# Side-chain choices in a minibinder for p-hydroxyphenylacetate 3-hydroxylase reductase

Target sequence: MSDPVPERLRAALGRFATGVTIVTARAADGAPVGLTVNSFNSVSLQPPLVLWSLALQSRALPVFQTAAHYAIHVLAADQQALAERFARRDVDRWAQQPWQPSAEGVPLLPGCAAVFECRSRSRYPEGDHVILVGEVLRCRHDEARAPLLYHGGRFYTGLPT

Starting binder sequence: GRSSDAYDAPEDPEDLLEWLEFVLKEQPDNKEYARMVLRYAGTWLEYNKDVPFPGGDDAIRRAREALAEMERLVQ

Computed backbone of the complex, before any changes:
């Protein structure tokens, strides 16, 4: 019996280590929205562009269709609990979660290794996801904060070799 | 276990139905989203047509009804 292609593909993709991000925006009614994503990548320096993808079945998909702005937070090694919380559907992700609004009102999470404040530029439906391209309006990083890593379905804190 | 941290397709017909009901109830005027949903849910049903889902026949029937409603909304 052969493995279904999606199962084999997932196993292969899991061999590729990634960072971990949380992407945030405001819903139309002003409520904060955020979810954990590990599909972040760079696109361009001039213009300054990044991308990520979002599953069609995500309850956040309609928010990101219409949001003019969002923020992408590269999580630090000590933020695994935050990553897990923003990946769950069965909790109030924002309960007792500190955040500050950006100039555009986007929720900004503290303590991250990097933050990309984006204007929504374009969206490309592809299969079971939408690829979202953001133009970076502002970004910052904190070299003192090692990034949270994700590989094989597990979180790691990497050390230099 | 059924974790929401997966960035994947619906796991089973009940998960598909829950998503379709969300779209119809919470996003009834969002034609762009409905068009994406119609395209993909058809693919999901075809891809899983031979997979046994115990107790899933009612959910599949209701999912097809929800898709028919979405087809009318995007006209």
């Amino acid at each position: 019996m052969s493995d279904p292609v999606p199962e084999r593909l997932r196993a292969a993709l899991g061999r590729f280590a990634t960072g971990v991000t949380i992407v945030t925006a405001r819903a139309a009614d002003g409520a904060p929205v955020g979810l954990t994503v590990n599909s972040f990548n760079s696109v361009s320096l001039q213009p300054p562009l990044v991308l990520w993808s979002l599953a069609l079945q995500s309850r956040a998909l309609p928010v990101f269709q219409t949001a003019a702005h969002y923020a992408i937070h590269v999580l630090a090694a000590d933020q695994q609990a935050l990553a897990e919380r923003f990946a769950r559907r069965d909790v109030d992700r924002w309960a007792q979660q500190p955040w500050q609004p950006s100039a555009e009102g986007v929720p900004l999470l503290p303590g991250c290794a990097a933050v990309f404040e984006c204007r929504s530029r374009s969206r490309y439906p592809e299969g079971d996801h939408v690829i979202l391209v953001g133009e970076v309006l502002r970004c910052r990083h904190d070299e003192a904060r090692a990034p949270l890593l994700y590989h094989g379905g597990r979180f790691y804190t990497g050390l230099p070799t | 276990g059924r974790s929401s941290d997966a960035y994947d397709a619906p796991e089973d017909p009940e998960d598909l139905l829950e998503w379709l009901e969300f779209v119809l109830k919470e996003q009834p005027d969002n034609k762009e989203y409905a068009r994406m949903v119609l395209r993909y849910a058809g693919t999901w049903l075809e891809y899983n047509k031979d997979v046994p889902f115990p107790g899933g026949d009612d959910a599949i029937r209701r999912a097809r009804e929800a898709l028919a409603e979405m087809e009318r909304l995007v006209q």

The target was the reductase component of p-hydroxyphenylacetate 3-hydroxylase from Pseudomonadota, or possibly one domain of it. The site centered on the target loop from Leu56 to Arg59 and the adjoining helix bearing Leu61, Pro62 and Gln65. The 75-residue minibinder met this surface with Trp19 and Phe22 from its first helix and Tyr33, Met36 and Tyr40 from its second, while its N-terminal loop reached target Arg10, Ala87 and Arg89.

All structures and binding effects described here were computed, and none was measured. Each mutant was compared with the parent sequence, meaning the best design up to that point.

## The binder's helices and flanking loops

The mutation N30H replaced binder Asn30, which sat in the loop between the helices and hydrogen-bonded to target Gln65. The mutant came out behind in the prediction and was dropped. His30 rested against target Pro62 without making that bond, and binder Glu18 gained a salt bridge to target Arg59. The small amide probably met Gln65 with a geometry that the ring could not match.

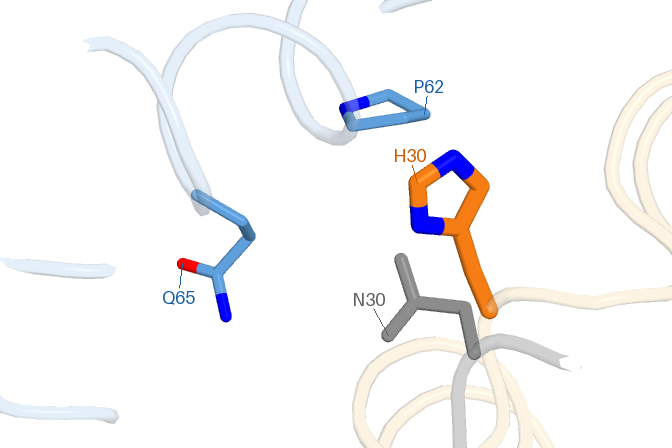
N30H beside target Pro62 and Gln65, with the old side chain in gray, the new one in orange and target residues in blue. In every panel, a dashed line is a polar contact in that particular model; the description keeps to bonds found in a majority of the models.

In the binder's second helix, Y40R changed a tyrosine that lay against target Leu56 and Asp128. It was predicted to be harmless, with no real gain, and Tyr40 stayed. The arginine kept both contacts and formed a salt bridge with Asp128, while the binder shifted and its Asp8 met target Ala55. The cost of stripping water from the charges may have offset their attraction.

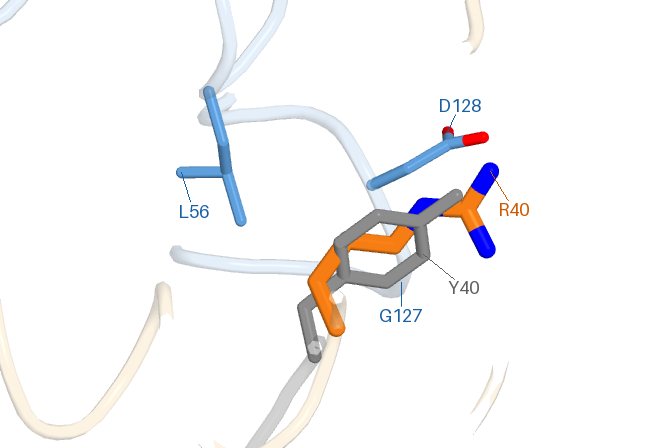
Y40R with target Leu56, Gly127 and Asp128.

D15E added one methylene group to binder Asp15, a first-helix residue that only grazed target Gln57. This was predicted to impair binding severely, and it was rejected. The mutant could not be placed reliably on the target. Since the charge was unchanged, side-chain length presumably mattered, although the faint original contact did not explain so large an effect.

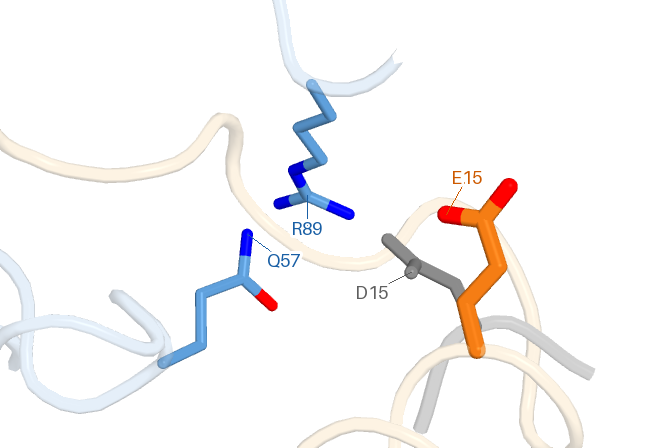
D15E laid onto the pose of the parent sequence, near target Gln57 and Arg89.

N30R put a long, positively charged side chain in place of the binder asparagine that bonded to target Gln65. The mutant was far inferior by the score, so Asn30 remained. No dependable arrangement of the complex emerged. Together with the histidine result, this suggested that the position suited a compact hydrogen-bonding group.

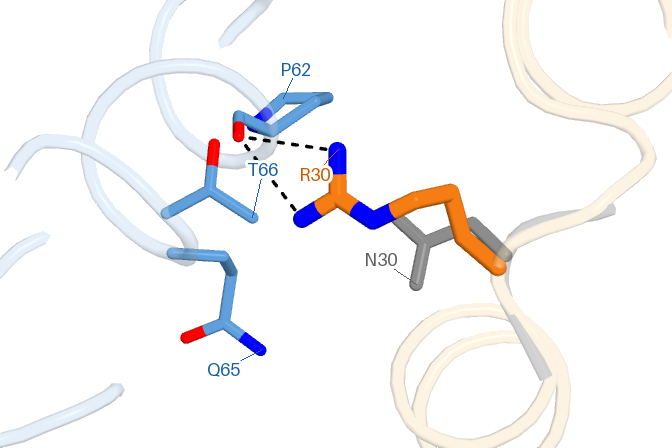
N30R with target Pro62, Gln65 and Thr66.

E18A shortened a glutamate in the binder's first helix that brushed target Arg59. The mutant came out level with the parent sequence and was not adopted. Ala18 made a similarly faint contact, implying that the carboxylate had contributed little despite the positive charge nearby.

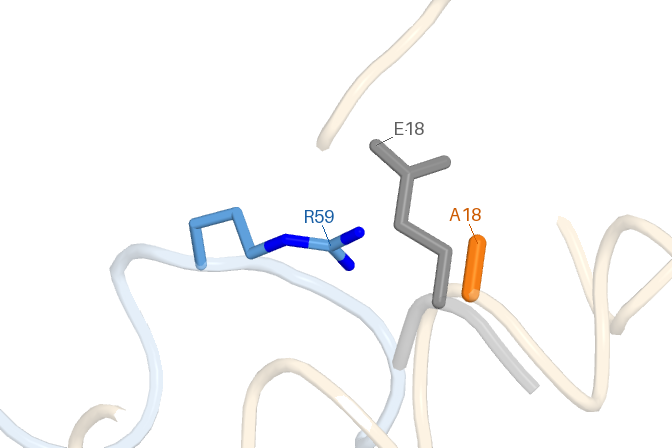
E18A beside target Arg59.

In the binder's N-terminal loop, D8I replaced an aspartate that formed a salt bridge with target Arg10. Predicted binding was essentially unchanged, and Asp8 was retained. Ile8 leaned on target Gln57, and its neighbors found new partners: binder Ser4 hydrogen-bonded to the backbone of target Thr36, while binder Asp5 and Tyr7 met target Arg89 and His129, respectively. These contacts may have compensated for the lost ion pair.

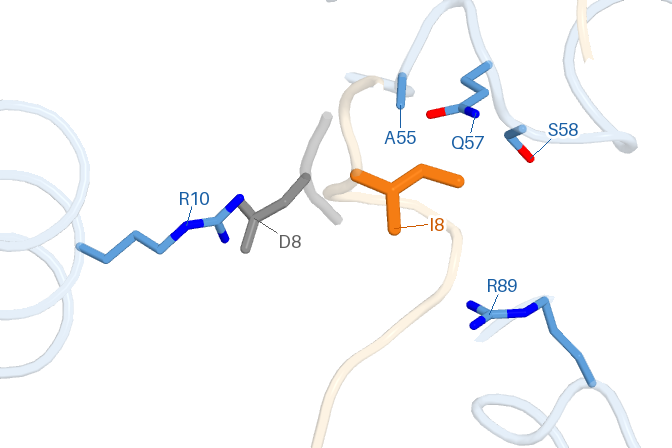
D8I among target Arg10, Ala55, Gln57, Ser58 and Arg89.

Y33M altered binder Tyr33 in the second helix, which hydrogen-bonded to the backbone of target Leu56 and pressed against target Leu61 and Pro62. The mutant came out far behind in the prediction and was discarded. Its position on the target became uncertain. Methionine, though hydrophobic, offered neither a rigid ring nor a hydroxyl, and losing either could have unseated the helix.

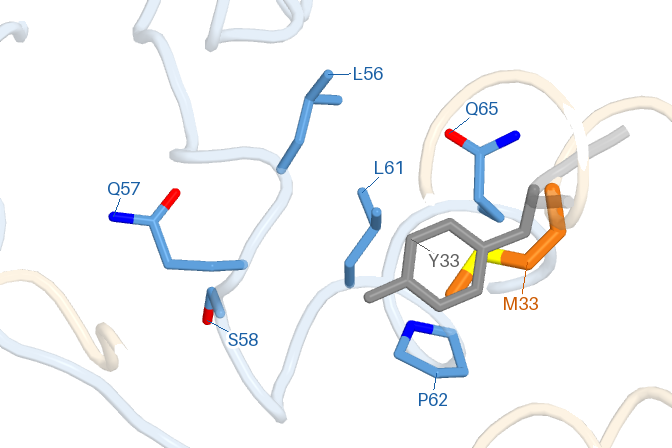
Y33M with target Leu56, Leu61, Pro62 and neighboring residues.

F22W enlarged the ring of binder Phe22, which extended from the first helix to target Arg59. The mutation was predicted to improve binding and entered the parent sequence. Trp22 kept the Arg59 contact and also reached target Pro62. The broader indole probably helped by spanning the target's loop and helix, since both arginine and proline can stack well against an aromatic face.

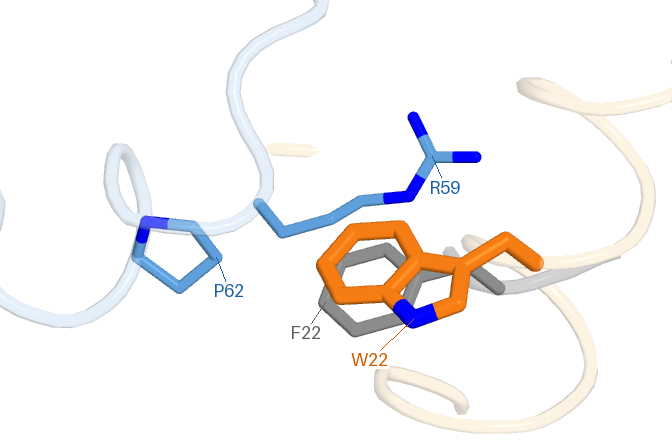
F22W with target Arg59 and Pro62.

Y40R was then tested with Trp22 present, where binder Tyr40 touched target Leu56, Gly127 and Asp128. The mutant was neither superior nor inferior by the score and was not kept. Arg40 again paired with Asp128 and contacted Leu56, but not Gly127. In both backgrounds, the salt bridge seemed to be worth no more than the ring it replaced.

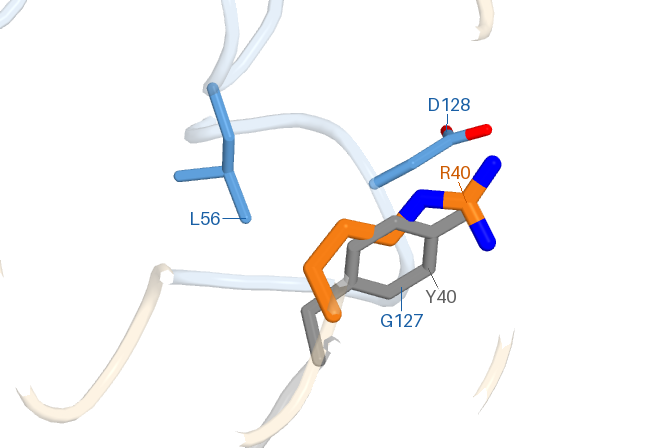
Y40R near target Leu56, Gly127 and Asp128.

## The N-terminal loop and the target's strands

D5F exchanged a small acid for an aromatic ring in the binder's N-terminal loop, where Asp5 had made only glancing contact with target Thr36 and Ala87. The mutant came out ahead in the prediction and became the parent sequence. Phe5 nestled among the target's strand residues Thr36, Val37, Tyr150 and Phe155, along with Asn38 and Ala87.

The binder also shifted. Its Tyr7 settled against target Arg10, formed a backbone hydrogen bond with it and bonded to the backbone of target Leu13. Meanwhile, binder Asp15 lost a hydrogen bond it had been making to target Gln57, and binder Tyr40 left target Gly127. Burying the ring in a largely nonpolar patch likely anchored the loop and outweighed those losses.

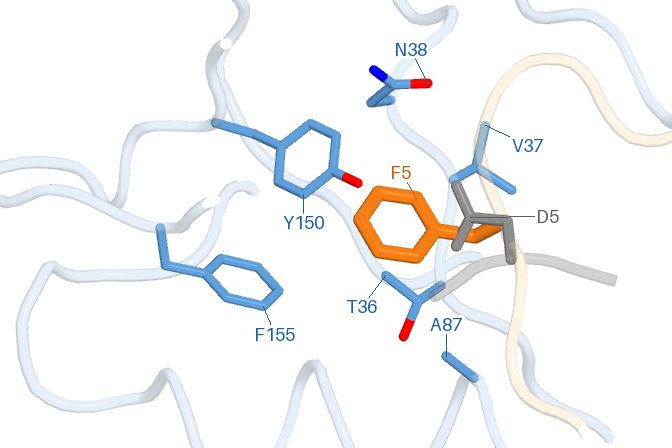
D5F among target Thr36, Val37, Asn38, Ala87, Tyr150 and Phe155.

A double mutant combined A6M and W22Y. Binder Ala6, in the loop, had skimmed target Asn38 and Tyr150, while binder Trp22 had covered target Arg59 and Pro62. The pair was predicted to be harmful and was set aside. Met6 only grazed Asn38, and Tyr22 held Arg59 without reaching Pro62. Target Gln57 also lost its contacts with binder Asp8 and bonded to binder Asp15 instead. The missing Pro62 contact fitted the earlier preference for tryptophan over phenylalanine, but neither mutation was tested alone.

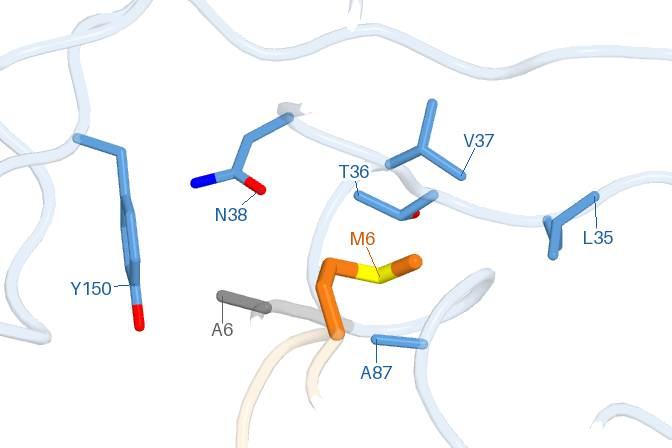
A6M near target Thr36, Val37, Asn38, Ala87 and Tyr150.

Y7V and Y33V together replaced two binder tyrosines, the first engaging target Arg10 and Leu13, the second target Leu56, Leu61 and Pro62. By the score this mutant was greatly inferior, and both tyrosines stayed. The prediction yielded no trustworthy complex. Valine presumably lacked the reach and hydrogen bonding needed, but the change at position 33 might have sufficed, given Y33M, so the contribution of Tyr7 remained unresolved.

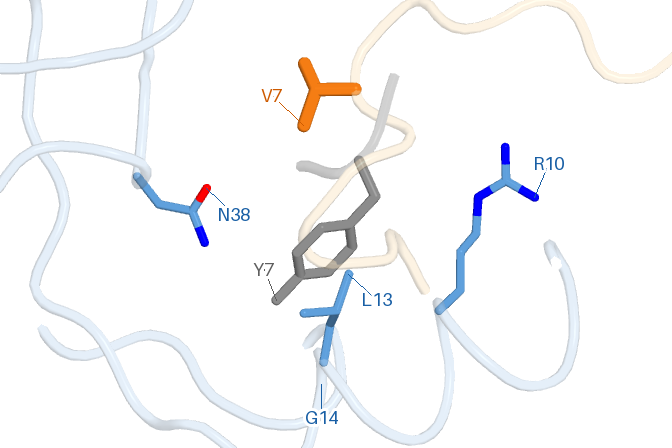
Y7V laid onto the pose of the parent sequence, with target Arg10, Leu13, Gly14 and Asn38.

Near the binder's N terminus, R2A removed an arginine that had no lasting contact with the target. It was predicted to be harmless but was not carried forward. Ala2 lightly touched target Tyr150, binder Asp8 gained a salt bridge to target Arg89, and binder Tyr7 lost its bond to target Leu13. The arginine appeared dispensable, and the other changes may have canceled out.

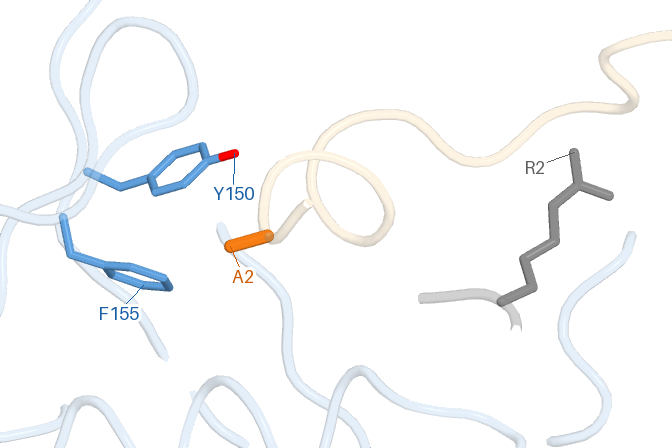
R2A near target Tyr150 and Phe155, with the old binder laid onto the new pose.

## Around target Pro62, Gln57 and Asp128

Q27L placed a hydrophobic residue in the loop between the binder's helices, where Gln27 lay against target Pro62. It was predicted to impair binding, and the glutamine was retained. Leu27 still touched Pro62, but binder Trp19 lost its hydrogen bond to the backbone of target Leu56, and binder Asp8 no longer packed against target Gln57. The branched side chain may have disturbed how the binder sat on the target loop.

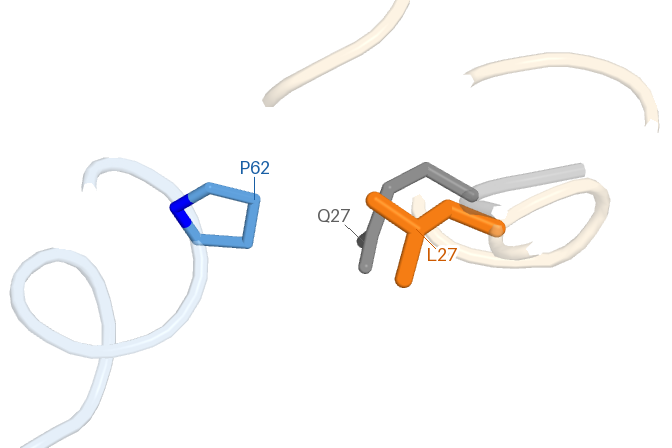
Q27L beside target Pro62.

D8Q and Y40A were introduced together. Binder Asp8 had contacted target Ala55 and hydrogen-bonded to target Gln57, while binder Tyr40 had touched target Leu56 and hydrogen-bonded to target Asp128. The combination was predicted to be helpful, and both mutations joined the parent sequence. Gln8 touched only Ala55, and Ala40 only Asp128. However, binder Asp15 regained its bond to Gln57, and binder Tyr33 now packed against Leu56. The pair may have freed these target residues for better partners, although neither mutation could be credited separately.

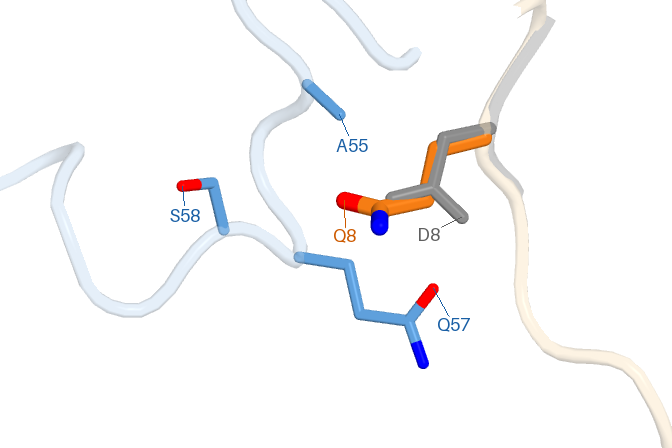
D8Q with target Ala55, Gln57 and Ser58.

D15L substituted a nonpolar side chain for binder Asp15, now hydrogen-bonded to target Gln57. The mutation was predicted to be very harmful and was rejected. Leu15 made no persistent contact with the target. Because glutamate had also fared badly, the position seemed to require both polarity and a short reach.

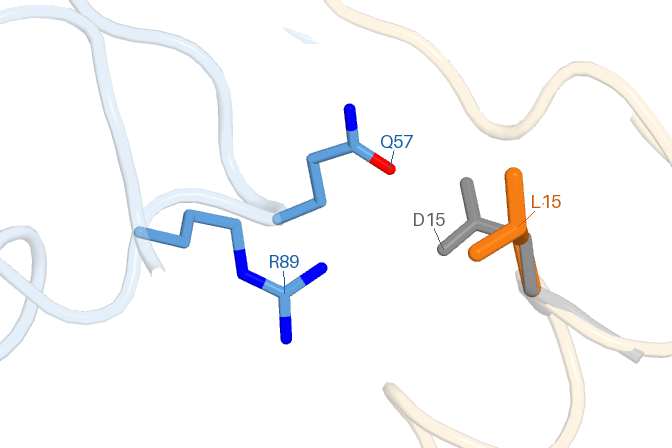
D15L near target Gln57 and Arg89.

## The interface as a whole

The best design carried D5F, D8Q, F22W and Y40A. It came out far ahead of the starting binder in the prediction, and its interface was modelled with confidence.

Final binder sequence: GRSSFAYQAPEDPEDLLEWLEWVLKEQPDNKEYARMVLRAAGTWLEYNKDVPFPGGDDAIRRAREALAEMERLVQ

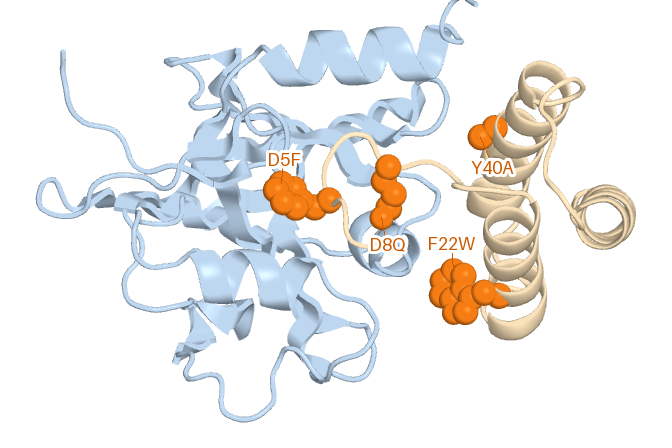
The final complex, with the target in pale blue, the binder in pale orange and side chains that differ from the start as orange spheres.

The predictions favored aromatic residues in two regions. Binder Phe5 occupied the patch around target Val37, Tyr150 and Phe155, while binder Trp19, Trp22 and Tyr33 gripped the target between Leu56 and Pro62. Tryptophan suited position 22, where it reached both Arg59 and Pro62. Tyr33 and Trp19 combined packing with hydrogen bonds to the Leu56 backbone, although Trp19 was never varied. Binder Tyr7 played a similar, less certain part at target Arg10 and Leu13.

Around these rings, the predictions favored short polar side chains, with binder Asp15 facing target Gln57 and binder Asn30 facing target Gln65. They also preferred glutamine to leucine at position 27. Binder positions 2, 8, 18 and 40 were more tolerant, and Gln8 with Ala40 did best as a pair, whereas a salt bridge to target Asp128 brought no advantage. The changes to avoid were lengthening Asp15 or making it nonpolar, enlarging Asn30, and replacing Tyr33 with a nonaromatic hydrophobic residue.